Side-chain replacements in a minibinder against a rhodanese-like protein

The target is a rhodanese-like domain-containing protein from Saprospirales, possibly a single domain of it, with the sequence: MANKAEQCPVSRWQLLKGLLNNLSPEAFRQVIATQPGITVIDVRTAEEFAANHIDGAINIDYLALDFLDCIEKLDPQRTYLVYCRSGRRSVRAATLMRNGGFKAVYHLDGGYANWDGEIPLSS

The starting design is a 79-residue minibinder with the sequence: QPPSEEELERRRKYAERFVILSKEVKELIKEGSSKSMRRIVFILMAMYLYEKVINGEDPDEDEDEDEDEAISELFLSLQ

The site on the target has a hydrophobic part, made of the loop residues Tyr62, Leu63 and Leu65 and the helical residues Phe67, Leu68 and Leu96. It also has a basic part, made of Arg12, Arg85, Arg88, Arg89 and Arg92. The binder lays its first two helices against the hydrophobic part, while an acidic loop and the start of its third helix face the arginines. All structures and outcomes here are computed, reflecting how a model sees the interface rather than any laboratory measurement. Each trial is compared with the working design, meaning the best one up to that point.

The first trial is Ile20Val + Glu65Tyr. Ile20, in the binder's first helix, rests against target Leu65, and the binder's loop residue Glu65 has no lasting contact with the target. The pair is disfavored by the calculation. Val20 still reaches Leu65, and Tyr65 finds no partner. Elsewhere, binder Asp60 gains contact with target Arg88, and binder Met45 loses contact with target Arg12. The shorter valine may cover the leucine less fully, although the two replacements cannot be judged separately.

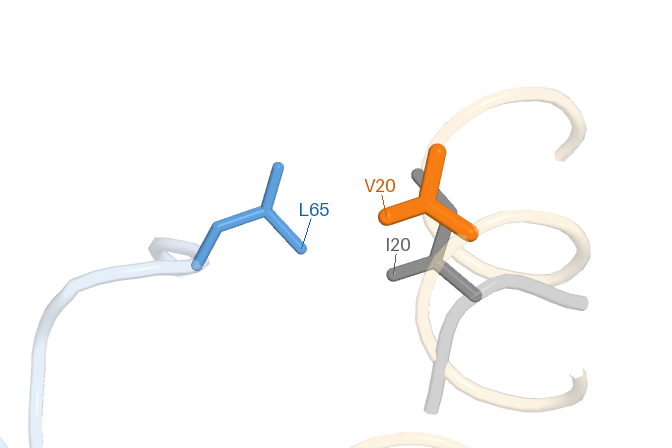
Ile20Val beside target Leu65, with the old side chain in gray, the new one in orange and the target in blue. Here and below, any dashes link polar atoms that lie close in one sampled model; a bond that most other predictions lack is treated as absent in the text.

The second trial, Tyr50Gly + Asp68Glu, again begins from the starting design. Tyr50, in the second helix, lies against target Leu63 and hydrogen-bonds to its backbone. Asp68, in the third helix, forms a salt bridge with target Arg12 and also bonds to its backbone. The change is predicted to diminish binding, and the model cannot place the variant reliably. Glycine removes the whole ring and tends to weaken a helix, while glutamate keeps the charge but holds it farther out. Either could be responsible.

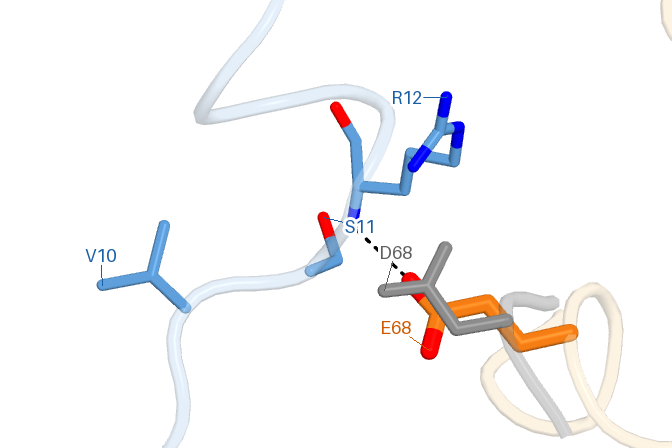
Asp68Glu with target Val10, Ser11 and Arg12.

The third trial makes the single replacement Leu21Phe, at another first-helix position that touches target Leu65. The predicted effect is negative. No dependable pose emerges, so the contacts offer no explanation. Phenylalanine is hydrophobic like leucine, but its larger, rigid ring may be awkward to accommodate in this version of the binder.

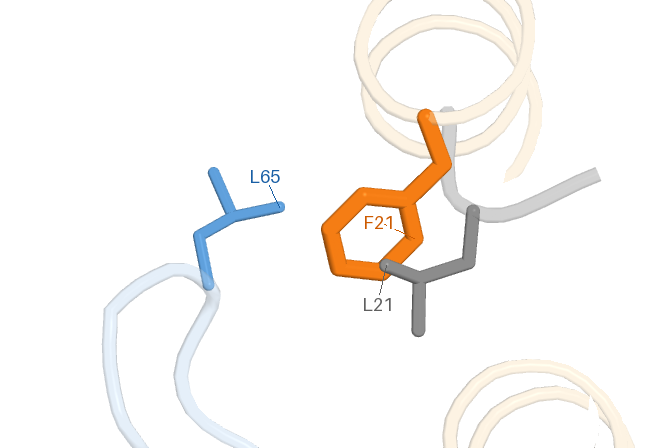
Leu21Phe next to target Leu65.

The fourth trial, Arg38Ile, alters a second-helix residue that leans on target Asn99. It is expected to reduce affinity, and the binder's placement becomes uncertain. A short, branched hydrocarbon plausibly suits a polar neighbor less well than the long, flexible arginine does.

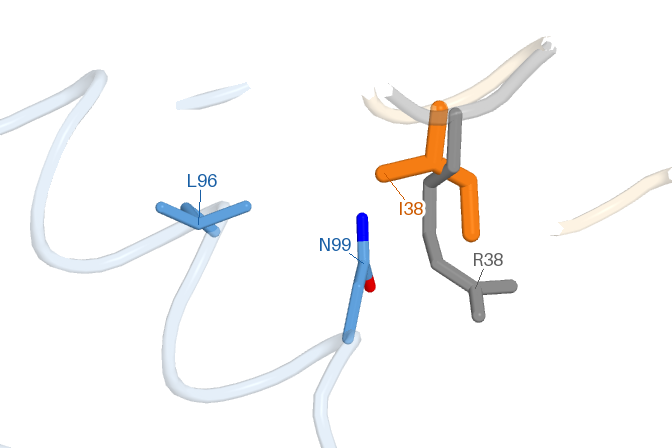
Arg38Ile, superimposed on the earlier design's pose, with target Leu96 and Asn99.

The fifth trial is Met45Arg. From the second helix, Met45 contacts target Arg12, Leu16 and Arg92. The calculation strongly favors the replacement, and it enters the working design. Arg45 lies against Arg12, bringing two positive charges close together. Binder Leu49 gains contact with target Arg92, while binder Glu67 gives up its salt bridge to target Arg88. These contacts do not readily explain so large a gain. Arginines can stack through their flat guanidinium groups, and the binder's nearby carboxylates might offset the repulsion, but this is conjecture.

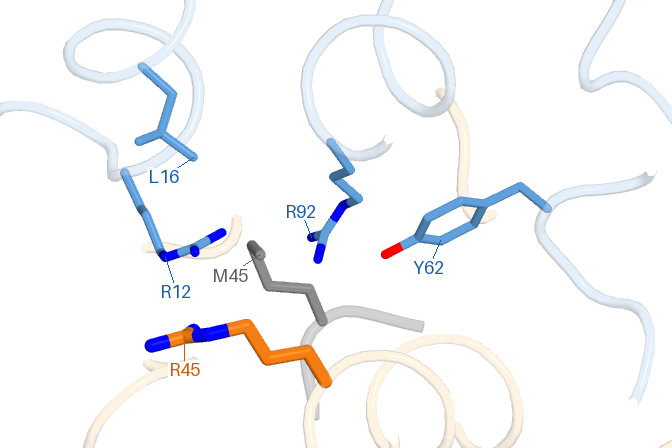
Met45Arg among target Arg12, Leu16, Tyr62 and Arg92.

The sixth trial applies Leu49Tyr + Asp64Gln to the design carrying Arg45. Leu49, in the second helix, touches target Tyr62, Leu63 and Arg92. Asp64, in the acidic loop, now hydrogen-bonds to the backbone of target Arg12 and Trp13 and pairs with the charge of Arg92. The pair is predicted to diminish binding sharply, leaving no trustworthy pose. Tyrosine may be too bulky for the leucine's place, and glutamine cannot form the salt bridge, but the share of each is unknown.

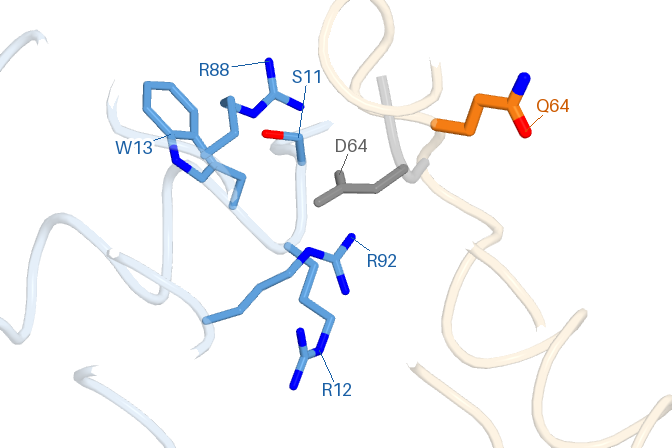
Asp64Gln, overlaid on the earlier design's pose, with target Ser11, Arg12, Trp13, Arg88 and Arg92.

The seventh trial, Ile20Lys, returns to the binder isoleucine that rests on target Leu65. The predicted effect is strongly negative. Lys20 only grazes the leucine, and the backbone hydrogen bond between binder Asp62 and target Arg88 disappears. A flexible chain with a charged tip is probably a poor substitute for a compact hydrophobic surface, which would also fit the earlier result with the smaller valine.

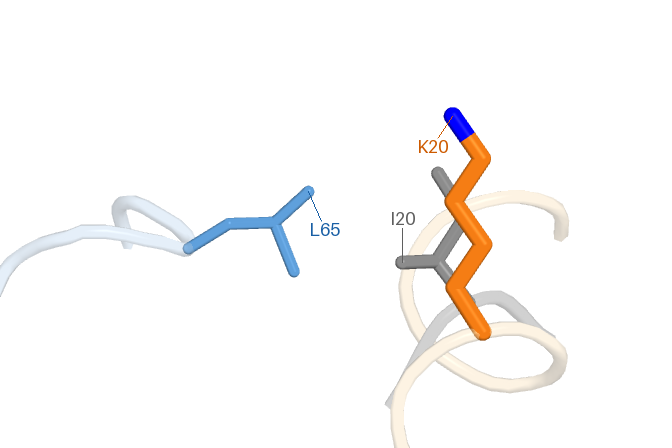
Ile20Lys alongside target Leu65.

The eighth trial combines Leu21Phe + Phe42Thr. Binder Leu21 touches target Leu65, and Phe42, in the second helix, spreads across target Tyr62, Phe67, Leu68 and Leu96. The combination is expected to enhance affinity, and both replacements join Arg45 in the working design. Phe21 keeps the contact with Leu65, while Thr42 retains Leu68 and Leu96 but no longer reaches the aromatic residues. Since Leu21Phe was disfavored on its own, removing one ring may make room for the other. However, Arg45 was absent from that trial and Phe42Thr is never tested alone, so neither replacement can take the credit.

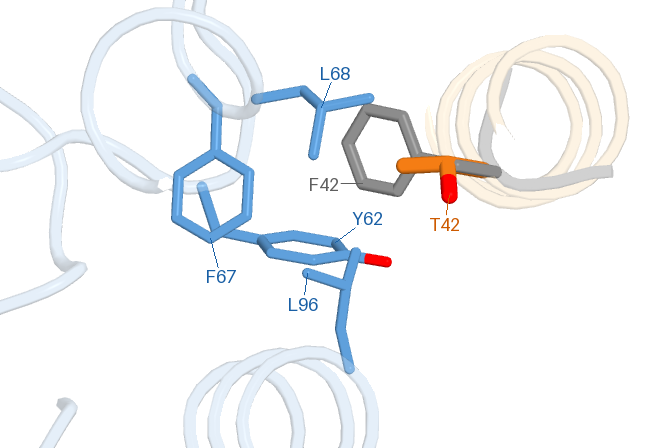
Phe42Thr with target Tyr62, Phe67, Leu68 and Leu96.

The ninth trial is Arg39Leu + Asp60Trp. Arg39, in the second helix, lies on target Leu68 and forms a salt bridge with Asp69. The loop residue Asp60 pairs with target Arg85 and Arg89 and touches Arg88. The calculation strongly disfavors this variant and finds no convincing arrangement for the complex. Both replacements remove a charge that complements the target, which is a likely cause, and tryptophan also adds considerable bulk.

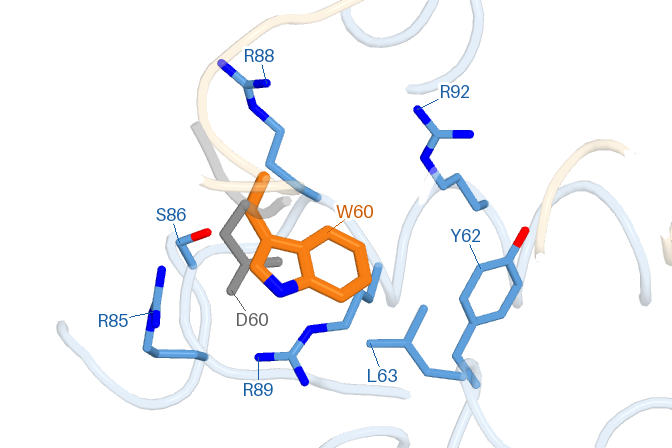
Asp60Trp, placed on the earlier design's pose, with target residues including Arg85, Arg88, Arg89 and Arg92.

The tenth trial, Ile20Ala, trims the binder side chain facing target Leu65 to a methyl group. It is expected to reduce affinity greatly, and the binding position is no longer well defined. Alanine suits a helix, so lost hydrophobic contact is a likelier cause than damage to the fold. Taken with valine and lysine, it suggests that this position needs both the size and the nonpolar character of isoleucine.

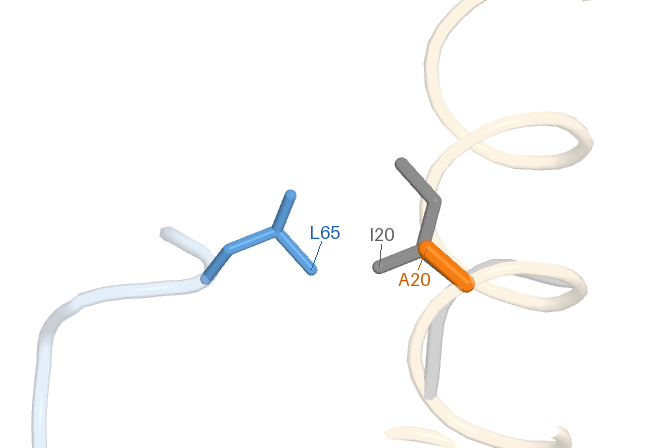
Ile20Ala, set onto the earlier design's pose, near target Leu65.

The eleventh trial is Asp68Gln, at the third-helix residue that forms a salt bridge with target Arg12. The predicted effect is large and negative, with no reliable placement of the binder. Glutamine can make hydrogen bonds but has no charge. The carboxylate may matter all the more now that binder Arg45 sits next to the same target arginine.

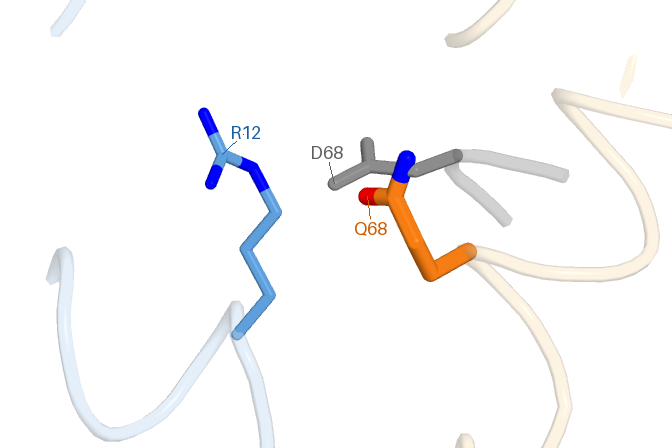
Asp68Gln facing target Arg12.

The twelfth trial, Asp60Tyr, changes only the loop aspartate that meets target Arg85, Arg88 and Arg89. It is predicted to diminish binding severely, and the model settles on no clear pose. Aromatic rings can stack on arginines, yet neither tyrosine here nor tryptophan earlier appears to stand in for a small anion. Because Arg39 is intact this time, a change at position 60 is enough by itself for a large predicted loss.

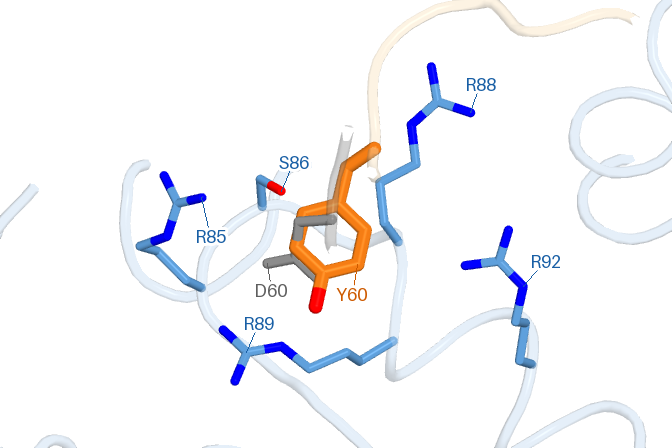
Asp60Tyr with target Arg85, Ser86, Arg88, Arg89 and Arg92.

The thirteenth trial, Asp68Tyr, puts an aromatic ring in place of the binder's charged partner for target Arg12. It is heavily disfavored by the calculation, and the pose is again unresolved. Glutamine and tyrosine differ in size and shape but are both neutral, which points to the missing charge. The earlier glutamate came with Tyr50Gly, so it remains unclear whether a longer acid would serve.

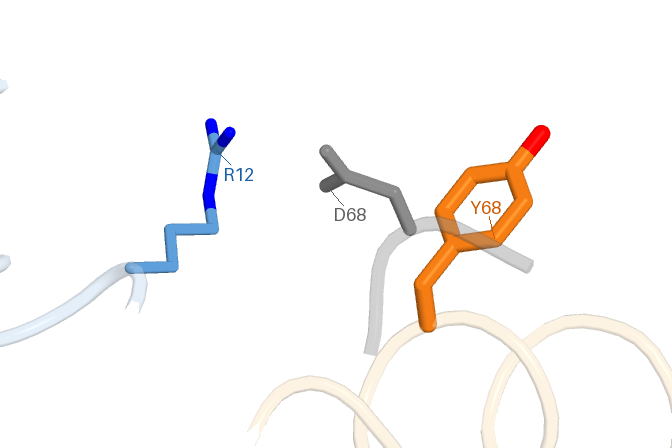
Asp68Tyr opposite target Arg12.

The fourteenth trial is Ala46Gln, in the second helix. Ala46 touches target Tyr62 in the starting design but has no persistent contact in the working design. The replacement is predicted to boost binding and is carried forward. Gln46 lies against Tyr62 and hydrogen-bonds to the backbone of target Tyr62 and Ala64. The longer side chain probably bridges a gap, with its amide satisfying exposed backbone groups in an otherwise hydrophobic loop.

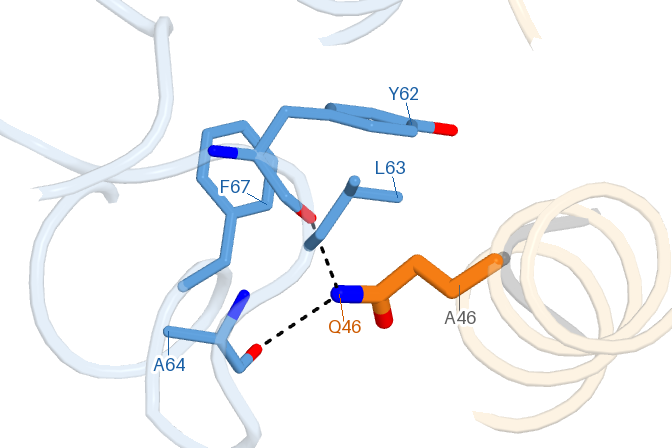
Ala46Gln with target Tyr62, Leu63, Ala64 and Phe67.

The fifteenth trial applies Tyr50Phe + Asp68Gln to the design carrying Gln46. Binder Tyr50 contacts target Leu63 and bonds to its backbone, and binder Asp68 pairs with target Arg12. The pair is expected to reduce affinity by a wide margin. Phe50 and Gln68 still touch their partners, but the hydrogen bond and the salt bridge are gone. Binder Arg17 also loses contact with target Leu65, although binder Arg39 gains a salt bridge to target Glu72. Asp68Gln was already strongly disfavored alone, so the value of the tyrosine hydroxyl cannot be read from this result.

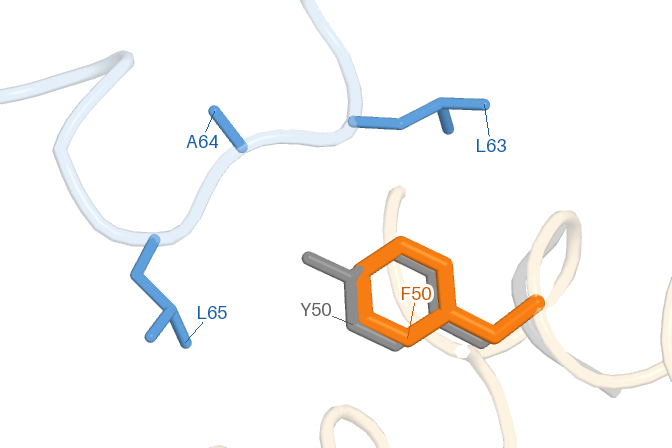
Tyr50Phe beside target Leu63, Ala64 and Leu65.

The sixteenth trial, Glu67Gln, neutralizes a third-helix residue that forms a salt bridge with target Arg92. The predicted effect is negative. Gln67 keeps a hydrogen bond to Arg92, but binder Arg45 leaves its contact with target Arg12 and comes near the like charge of Arg92, which binder Leu49 no longer touches. As the two side chains have nearly the same shape, the charge is probably what helps organize these neighboring arginines.

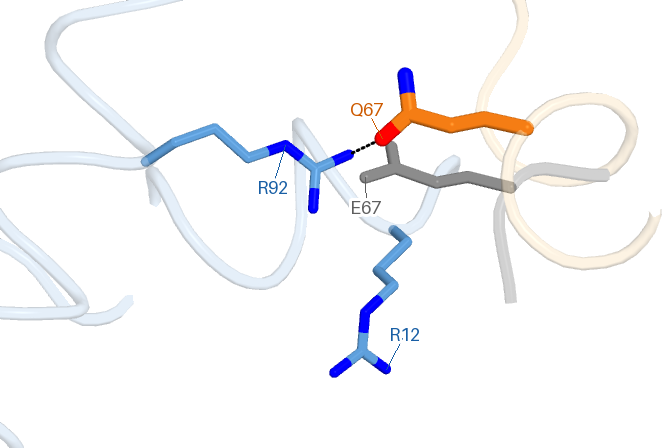
Glu67Gln with target Arg12 and Arg92.

The best design overall is therefore the one from the fourteenth trial, carrying Leu21Phe + Phe42Thr + Met45Arg + Ala46Gln. The calculation favors it far above the starting design and models its interface with confidence. Its sequence is: QPPSEEELERRRKYAERFVIFSKEVKELIKEGSSKSMRRIVTILRQMYLYEKVINGEDPDEDEDEDEDEAISELFLSLQ

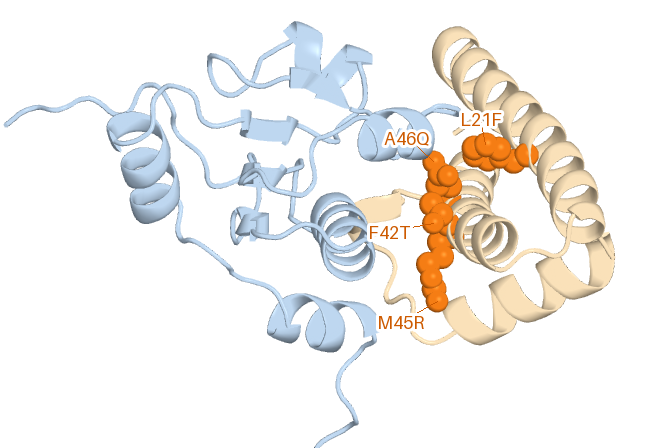
The whole final complex, with the target in pale blue, the binder in pale orange and the side chains that differ from the start as orange spheres.

Against the target's hydrophobic loop, the predictions favor close nonpolar contact combined with hydrogen bonds to the backbone. Binder Ile20 covers Leu65, and smaller or charged substitutes are best avoided. Gln46 supplies an amide for the backbone of Tyr62 and Ala64, while Leu49 and Tyr50 sit against Leu63, although their roles are tested only in paired replacements. More bulk is not uniformly favored: Phe21 is supported only alongside the small Thr42, in a design that already has Arg45.

Against the target's arginines, the predictions favor carboxylates, with binder Asp60 facing Arg85 and Arg89, Glu67 facing Arg92, and Asp68 facing Arg12. Every neutral amide or aromatic ring tried at these positions is disfavored. The acid at binder position 64 and the arginines at 38 and 39 also seem worth keeping, on thinner evidence. The exception to charge matching is binder Arg45, which is strongly favored beside target Arg12 and is best kept together with the acidic residues around it.